# Tuning a nanobody against an FMN-binding protein

The starting design is a 113-residue nanobody aimed at a pyridoxamine 5'-phosphate oxidase-related, FMN-binding protein from the Terrabacteria group.

Target: MDLEEAVAVVRQQHRAVLSTLRADGTPQMSPVLATTDDAGHVTVSTSEKSAKVRNLRRDPRAWLCVLPDEFFGRWVQVEGDVEIVELPDAMPLLEEYFRSISGEHDDWEQYRAAMRDEGRVLLRVTPTRAVSAPTG

Starting nanobody: QVQLQESGGGLVQAGGSLRLSCAASGNTSHLLGIGWYRQAPGKEREFVAAISRRGGIDYADSVKGRFTISRDNAKNTVYLQMNSLKPEDTAVYYCASADLEYWGQGTQVTVSS

Modelled complex:
């Protein structure tokens, strides 16, 4: 599967498992919601205090298995390097992340306040490889 | 921080109904959806139902047609209406955010025969 096809799947299928590397090289996996931006990145919103962010500050490699709604449905694995975008620069990216998954927020000022209070970051994955079922 | 609190559990006879509530409080403006999970004694936690912020709904096959998930945005509350309850529905029911980052403490549902 080429990278453009994989990115298109992530725009429609948001539930995923993100894998990052612990200091000892073993994987840590966590559920996330993912989408894409117009430049072909895969994007994830998370807390700056999370283990996944701590791992990515040390080693920016990530693997994302994007899950279908159905067990035998199309899944996609995307791997790549992550840029952690922090506030305030993350704010327009966090808004676009929300808009992509959920549409327009009915109170963007409240949303922005929540992002600052939660210390949210935007993980921006530049895909380098993709795999999908059935070639899987 | 986001806090999720379940309520509405209890003891009910088979064939009866219960309505569970999941109230969300704190910095909830970024939540992309809420789901219900359940865990029976000695079993793995399993998915029950979910509703996304856009209103998309999904159910586990075992509860389709008997359970209905809904949302009241004004109250920041998601409901699980459970009808035609069976003894196998006995479990602790948890609500969680769509990315599974936030979980409630659970509410016990017991269905007697």
């Amino acid at each position: 599967m080429d990278l453009e096809e994989a990115v298109a799947v992530v725009r429609q299928q948001h539930r995923a498992v993100l894998s990052t590397l612990r200091a000892d090289g073993t994987p840590q996996m966590s559920p996330v919601l993912a989408t894409t931006d117009d430049a072909g990145h895969v994007t994830v919103s998370t807390s700056e205090k999370s283990a996944k962010v701590r791992n990515l500050r040390r080693d920016p490699r990530a693997w994302l298995c994007v899950l279908p709604d159905e067990f035998f449905g199309r899944w996609v694995q995307v791997e790549g390097d992550v840029e952690i975008v922090e506030l305030p620069d993350a704010m327009p990216l966090l808004e676009e992340y929300f808009r992509s998954i959920s549409g327009e927020h009915d109170d963007w000022e409240q949303y922005r306040a929540a992002m600052r209070d939660e210390g949210r970051v935007l993980l921006r994955v530049t895909p380098t490889r993709a795999v999908s079922a059935p070639t899987g | 921080q986001v806090q999720l609190q379940e309520s509405g559990g209890g003891l009910v006879q088979a064939g009866g109904s219960l309505r569970l509530s999941c109230a969300a409080s704190g910095n909830t403006s970024h939540l992309l959806g809420i789901g219900w999970y359940r865990q029976a004694p000695g079993k793995e936690r399993e998915f029950v139902a979910a509703i996304s912020r856009r209103g998309g709904i999904d159910y586990a096959d075992s509860v389709k047609g008997r359970f209905t998930i809904s949302r009241d945005n004004a109250k920041n509350t998601v409901y699980l209406q459970m009808n035609s309850l069976k003894p196998e529905d006995t479990a602790v029911y948890y609500c969680a955010s769509a990315d599974l980052e936030y979980w409630g403490q659970g509410t016990q549902v017991t269905v007697s025969s």

Numbering runs sequentially along each chain, without an antibody scheme. The nanobody's CDR1 lies against target helices bearing Phe98, Tyr111 and Glu118. CDR2 meets the target's Ser102 and His105, while CDR3 reaches its strand residues Pro31, Leu33 and Arg120.

All structures and binding outcomes here are computed, not measured. Each mutant is built on and compared with the best design so far, the reference. Swapped residues always belong to the binder.

## 1. Leu32Phe and Gly56Thr

Leu32 in CDR1 nestles among the target's Leu33, Tyr97, Phe98 and Ile101; Gly56 in CDR2 has no lasting contact. My read on this pair: probably a gain in predicted affinity.

Phe32 keeps those neighbors and adds target Ser102, while Thr56 stays uninvolved. The ring may fill the greasy patch better, though the swaps arrive together. Both enter the reference.

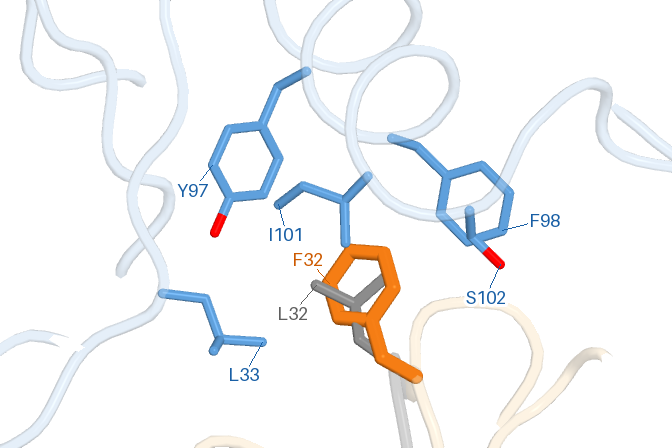
Leu32Phe near target Leu33, Tyr97, Phe98 and Ile101, with the old side chain gray, the new one orange and target residues blue. Throughout, dashed lines are the polar contacts of just the one model drawn; the text follows the consensus of the predictions, so the two can differ.

## 2. Asn27Ser and Arg54Tyr

Asn27 now hydrogen-bonds to the target's Gln110 backbone and touches Ala114; Arg54 leans on target Ser102. This mutant is predicted to associate far less readily than the reference.

Ser27 bonds to target Asp117 instead, Tyr54 bonds to the target's Glu104 backbone, and binder His30 loses target Ala114. The new bonds apparently cannot make up for rearranged CDR1 contacts or the missing arginine.

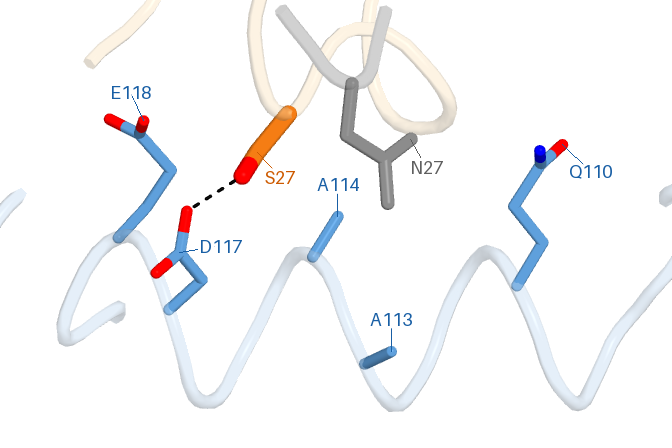
Asn27Ser beside target Gln110, Ala114, Asp117 and Glu118.

## 3. Asp99Tyr

Asp99 in CDR3 rests against target Leu33. The swap seems to hurt predicted binding badly.

No reliable placement emerges for the binder, so contacts offer no explanation. A bulky ring may not fit, or the negative charge may matter near target Arg120.

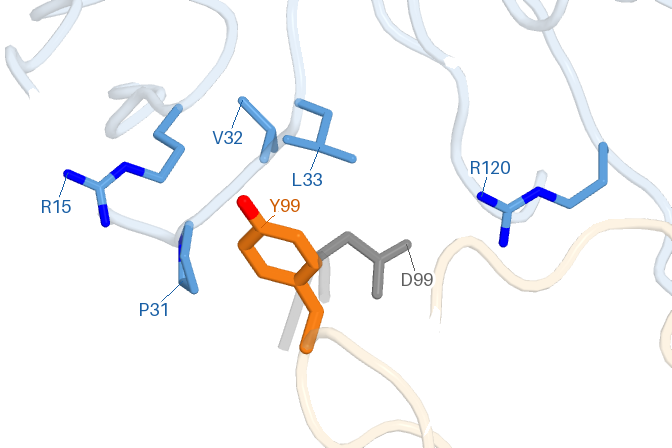
Asp99Tyr with target Pro31, Leu33 and Arg120.

## 4. Asn27Tyr and Arg54Trp

Asn27 holds the target's Gln110 backbone, and Arg54 contacts its Ser102. Together, these swaps sharply lower predicted affinity.

The modelled complex is too uncertain to read. Large aromatics may suit these polar contacts poorly, but either swap could be responsible.

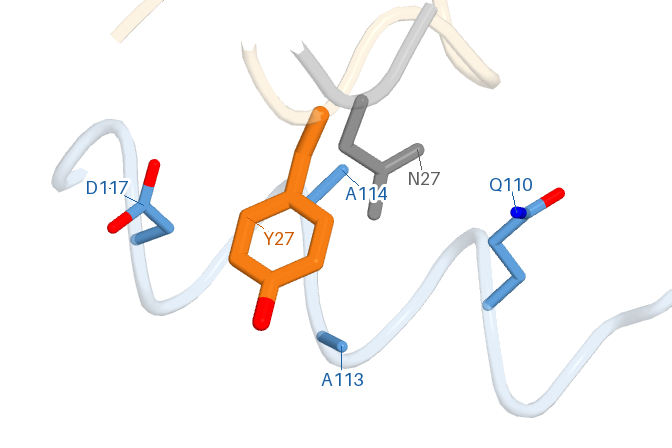
Asn27Tyr near target Gln110, Ala113, Ala114 and Asp117.

## 5. Arg54Gln and Tyr102Leu

Arg54 touches target Ser102, while the binder's Tyr102 hydrogen-bonds to target Glu118. The mutant is a weaker predicted hit than the reference.

Gln54 adds hydrogen bonds to target Ser102, and binder Asp99 gains a salt bridge to target Arg120. Leu102, however, drops out of contact. Losing the tyrosine's bond plausibly outweighs the additions.

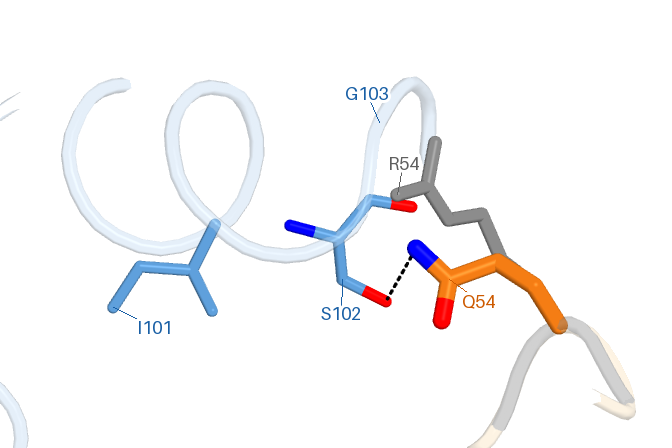
Arg54Gln beside target Ile101, Ser102 and Gly103.

## 6. Ser29Val and Asp99Tyr

Ser29 hydrogen-bonds through its backbone to target His105, and also bonds to the target backbone at Gln110 and Tyr111. Asp99 meets target Leu33. My read: probably a large loss in predicted affinity.

The binder finds no convincing position. Valine lacks serine's hydroxyl, but Asp99Tyr does similar damage alone, so valine's effect is unknown.

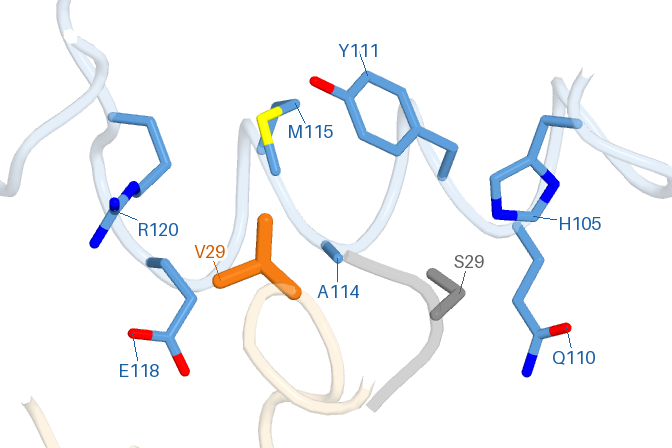
Ser29Val laid onto the earlier design's pose, near target His105, Gln110 and Tyr111.

## 7. Phe32Trp and Glu101Arg

Phe32 occupies the hydrophobic patch around target Phe98, and Glu101 forms a salt bridge with target Arg120. This version is expected to associate much less readily.

Its docking is unresolved. Arginine would turn attraction into repulsion, and tryptophan may overfill the patch; either could suffice.

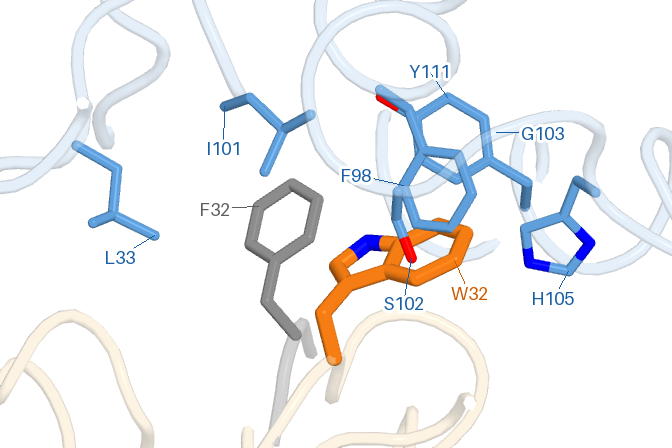
Phe32Trp laid onto the earlier design's pose, among target Leu33, Phe98, Ile101 and Tyr111.

## 8. Arg53Leu and Leu100Tyr

Arg53 lies against target Phe98 and His105, hydrogen-bonding to the latter; Leu100 touches target Pro31. The pair seems to hurt predicted binding.

Leu53 retains only Phe98 on the target, while Tyr100 still meets Pro31. The likelier cost is losing arginine's reach and polar tip.

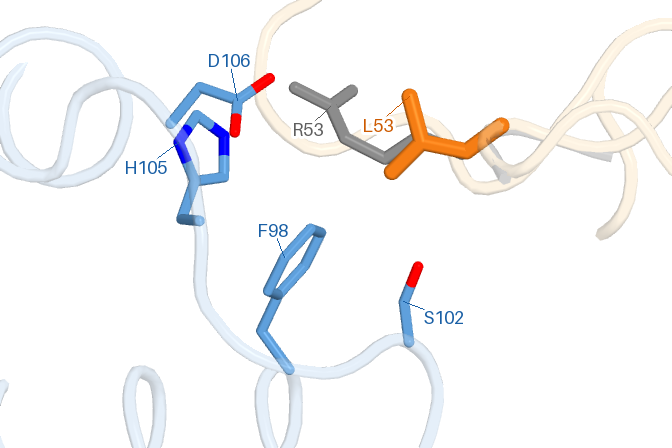
Arg53Leu near target Phe98, Ser102 and His105.

## 9. Ser29Gly and Asp99Asn

Ser29 bonds to the target's His105, Gln110 and Tyr111, and Asp99 sits by its Leu33. These swaps cut predicted affinity steeply.

No trustworthy arrangement appears. Glycine removes a hydroxyl and may loosen CDR1, while asparagine removes a charge. The two effects cannot be separated.

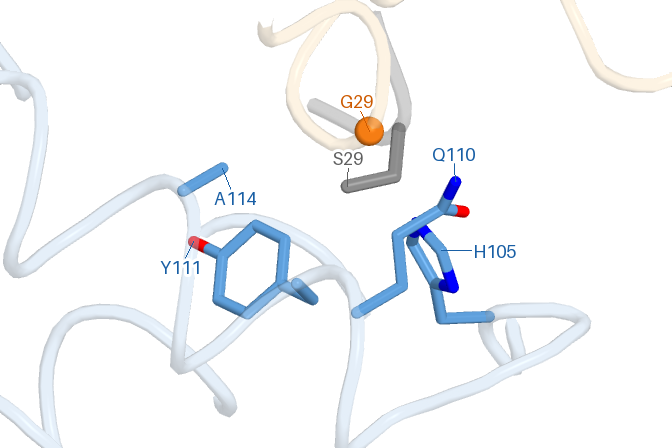
Ser29Gly with target His105, Gln110, Tyr111 and Ala114.

## 10. Phe32Tyr and Tyr102Lys

Phe32 contacts the target's hydrophobic patch, and Tyr102 bonds to target Glu118. This binder is a far weaker predicted hit.

Tyr32 keeps the same neighbors and Lys102 forms a salt bridge with target Glu118, so the contacts don't explain the drop. Burying a hydroxyl or giving up the ring at 102 might be costly.

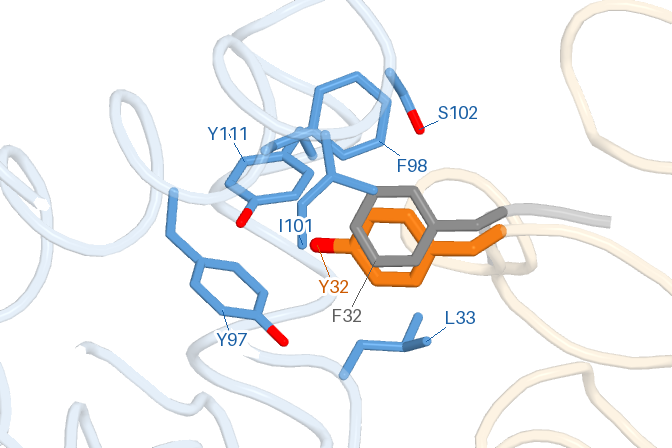
Phe32Tyr among target Leu33, Tyr97, Phe98 and Ile101.

## 11. Asn27Gly and Ser29Glu

Both original residues hydrogen-bond to the target backbone at Gln110, with Ser29 also reaching Tyr111. My read: probably a heavy loss in predicted affinity.

Those bonds vanish. Gly27's backbone bonds to target Glu118, Glu29 engages target His105, and binder His30 trades target Ala114 and Glu118 for Arg120. CDR1 seems to shift once its small polar anchors go.

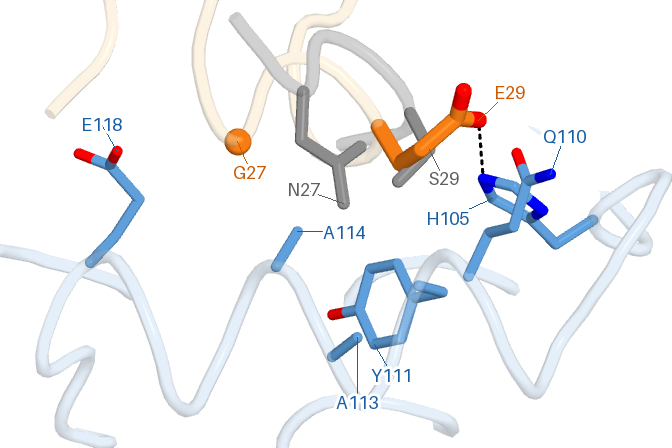
Ser29Glu and Asn27Gly near target His105, Gln110, Tyr111 and Glu118.

## 12. His30Phe

His30 in CDR1 sits against the target's Tyr111, Ala114, Met115 and Glu118. The mutant is predicted to associate more readily than the reference.

Phe30 keeps these neighbors, and its nonpolar ring likely suits the largely hydrophobic surface better. Elsewhere, binder Val2 meets target Glu118, Asp99 pairs with target Arg120, and Glu101 hydrogen-bonds to target Thr46. Phe30 joins the reference.

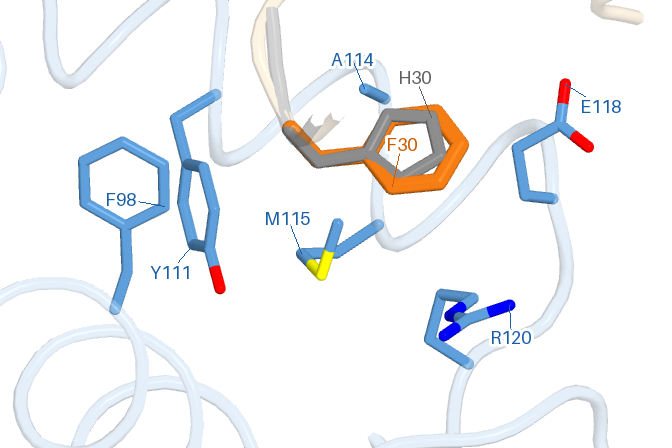
His30Phe among target Tyr111, Ala114, Met115 and Glu118.

## 13. Arg53Gln and Glu101His

Arg53 engages target Phe98 and His105; Glu101 engages target Thr46 and Arg120. The swaps seem to harm predicted binding severely.

Gln53 only grazes target Ser102, and His101 bonds to the target's Pro31 backbone instead. Binder Asp99 also loses its salt bridge. Weakening both CDR2 and CDR3 probably explains the drop.

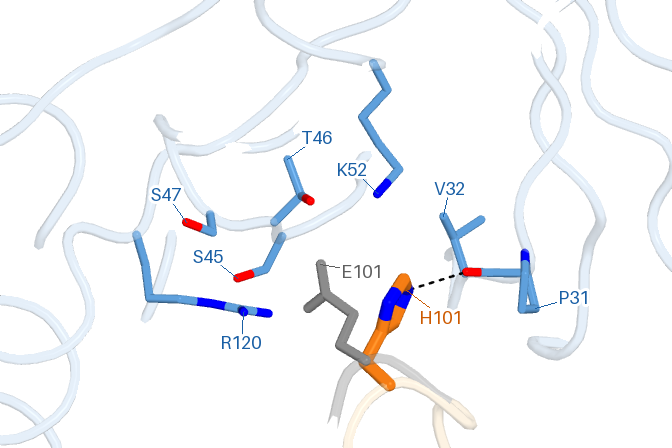
Glu101His near target Pro31, Thr46 and Arg120.

## 14. Thr56Gly and Leu100Ala

Thr56 has no consistent partner, and Leu100 rests on target Pro31. These swaps leave predicted affinity essentially unchanged.

Gly56 remains uninvolved and Ala100 just brushes target Pro31. Binder Asp99 loses target Leu33, while Phe30 gains target Arg120. Neither swapped side chain appears essential, and the reference stands.

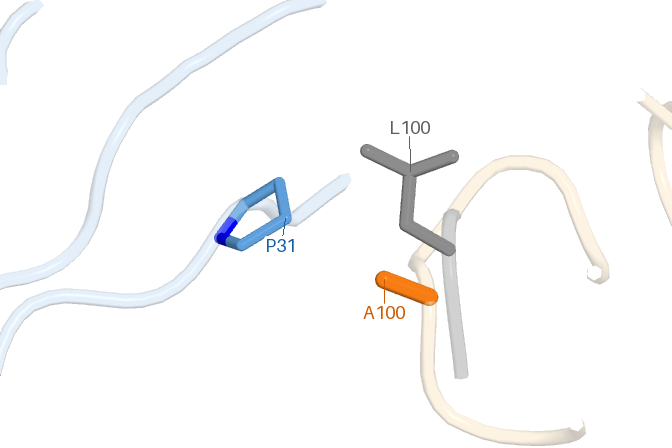
Leu100Ala beside target Pro31.

## 15. Phe32Leu

Phe32 touches the target's Leu33, Tyr97, Phe98, Ile101 and Ser102. With leucine restored, the binder is a comparable predicted hit to the reference.

Leu32 gives up only target Ser102; binder Arg53 loses its hydrogen bond to target His105, and Phe30 gains target Arg120. With Phe30 present, either hydrophobic residue seems adequate. The reference keeps Phe32.

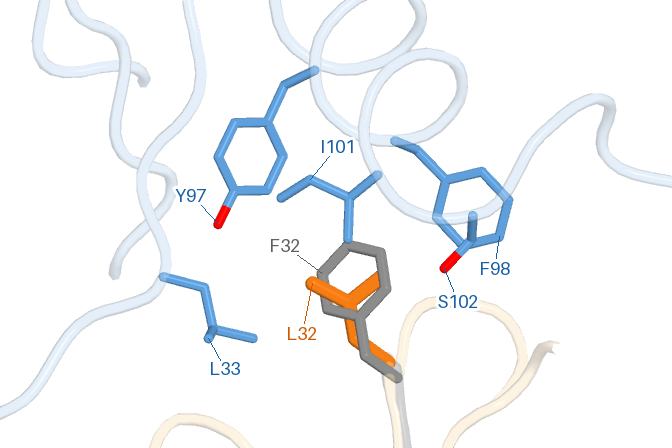
Phe32Leu among target Leu33, Tyr97, Phe98 and Ile101.

## 16. Phe30Leu

Phe30 lies against the target's Tyr111, Ala114, Met115 and Glu118. My read on leucine here: probably a large loss in predicted affinity.

The complex no longer settles into a dependable pose. Since histidine supports one and phenylalanine improves on it, a flat ring seems to matter beyond hydrophobicity alone.

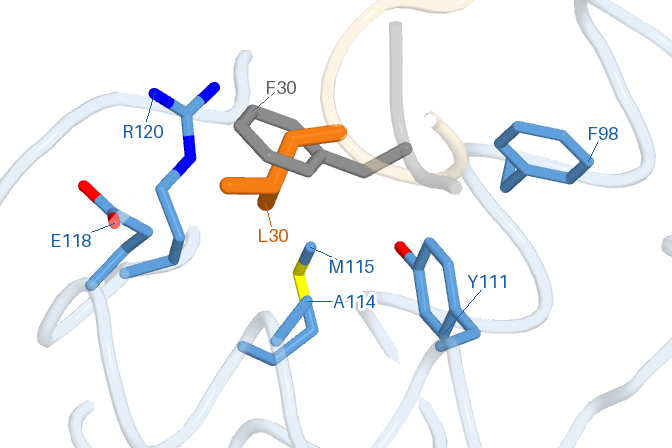
Phe30Leu with target Tyr111, Ala114, Met115 and Glu118.

## What the target wants

The best design is mutant 12, carrying His30Phe, Leu32Phe and Gly56Thr. Its predicted binding is far better than the starting design's, with moderate confidence in the interface.

Final nanobody: QVQLQESGGGLVQAGGSLRLSCAASGNTSFLFGIGWYRQAPGKEREFVAAISRRGTIDYADSVKGRFTISRDNAKNTVYLQMNSLKPEDTAVYYCASADLEYWGQGTQVTVSS

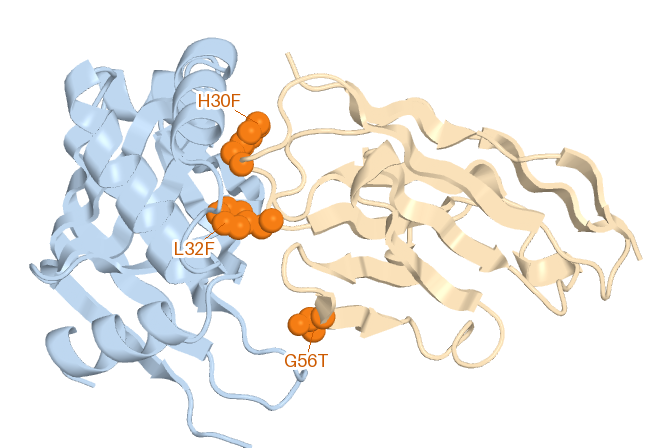
The whole final complex, target pale blue and binder pale orange, with side chains that differ from the start as orange spheres.

The predictions favor a hydrophobic CDR1 center: phenylalanine at binder position 30 against target Tyr111 and Met115, and phenylalanine or leucine at 32 against target Leu33 and Phe98.

Around it, they favor keeping the binder's polar contacts: Asn27 and Ser29 for the target's Gln110 backbone, Arg53 for its His105, Arg54 beside its Ser102, acidic Asp99 and Glu101 for its Arg120, and Tyr102 for its Glu118. Most of that evidence comes from paired swaps, so individual contributions remain uncertain. Binder positions 56 and 100 appear to tolerate small residues.

The clearest things to avoid are leucine at 30 and tyrosine at 99. Mutants with tryptophan or tyrosine at 32, or without the acid at 101, also fare poorly in the predictions, and extra hydrogen bonds alone are no guarantee of improvement.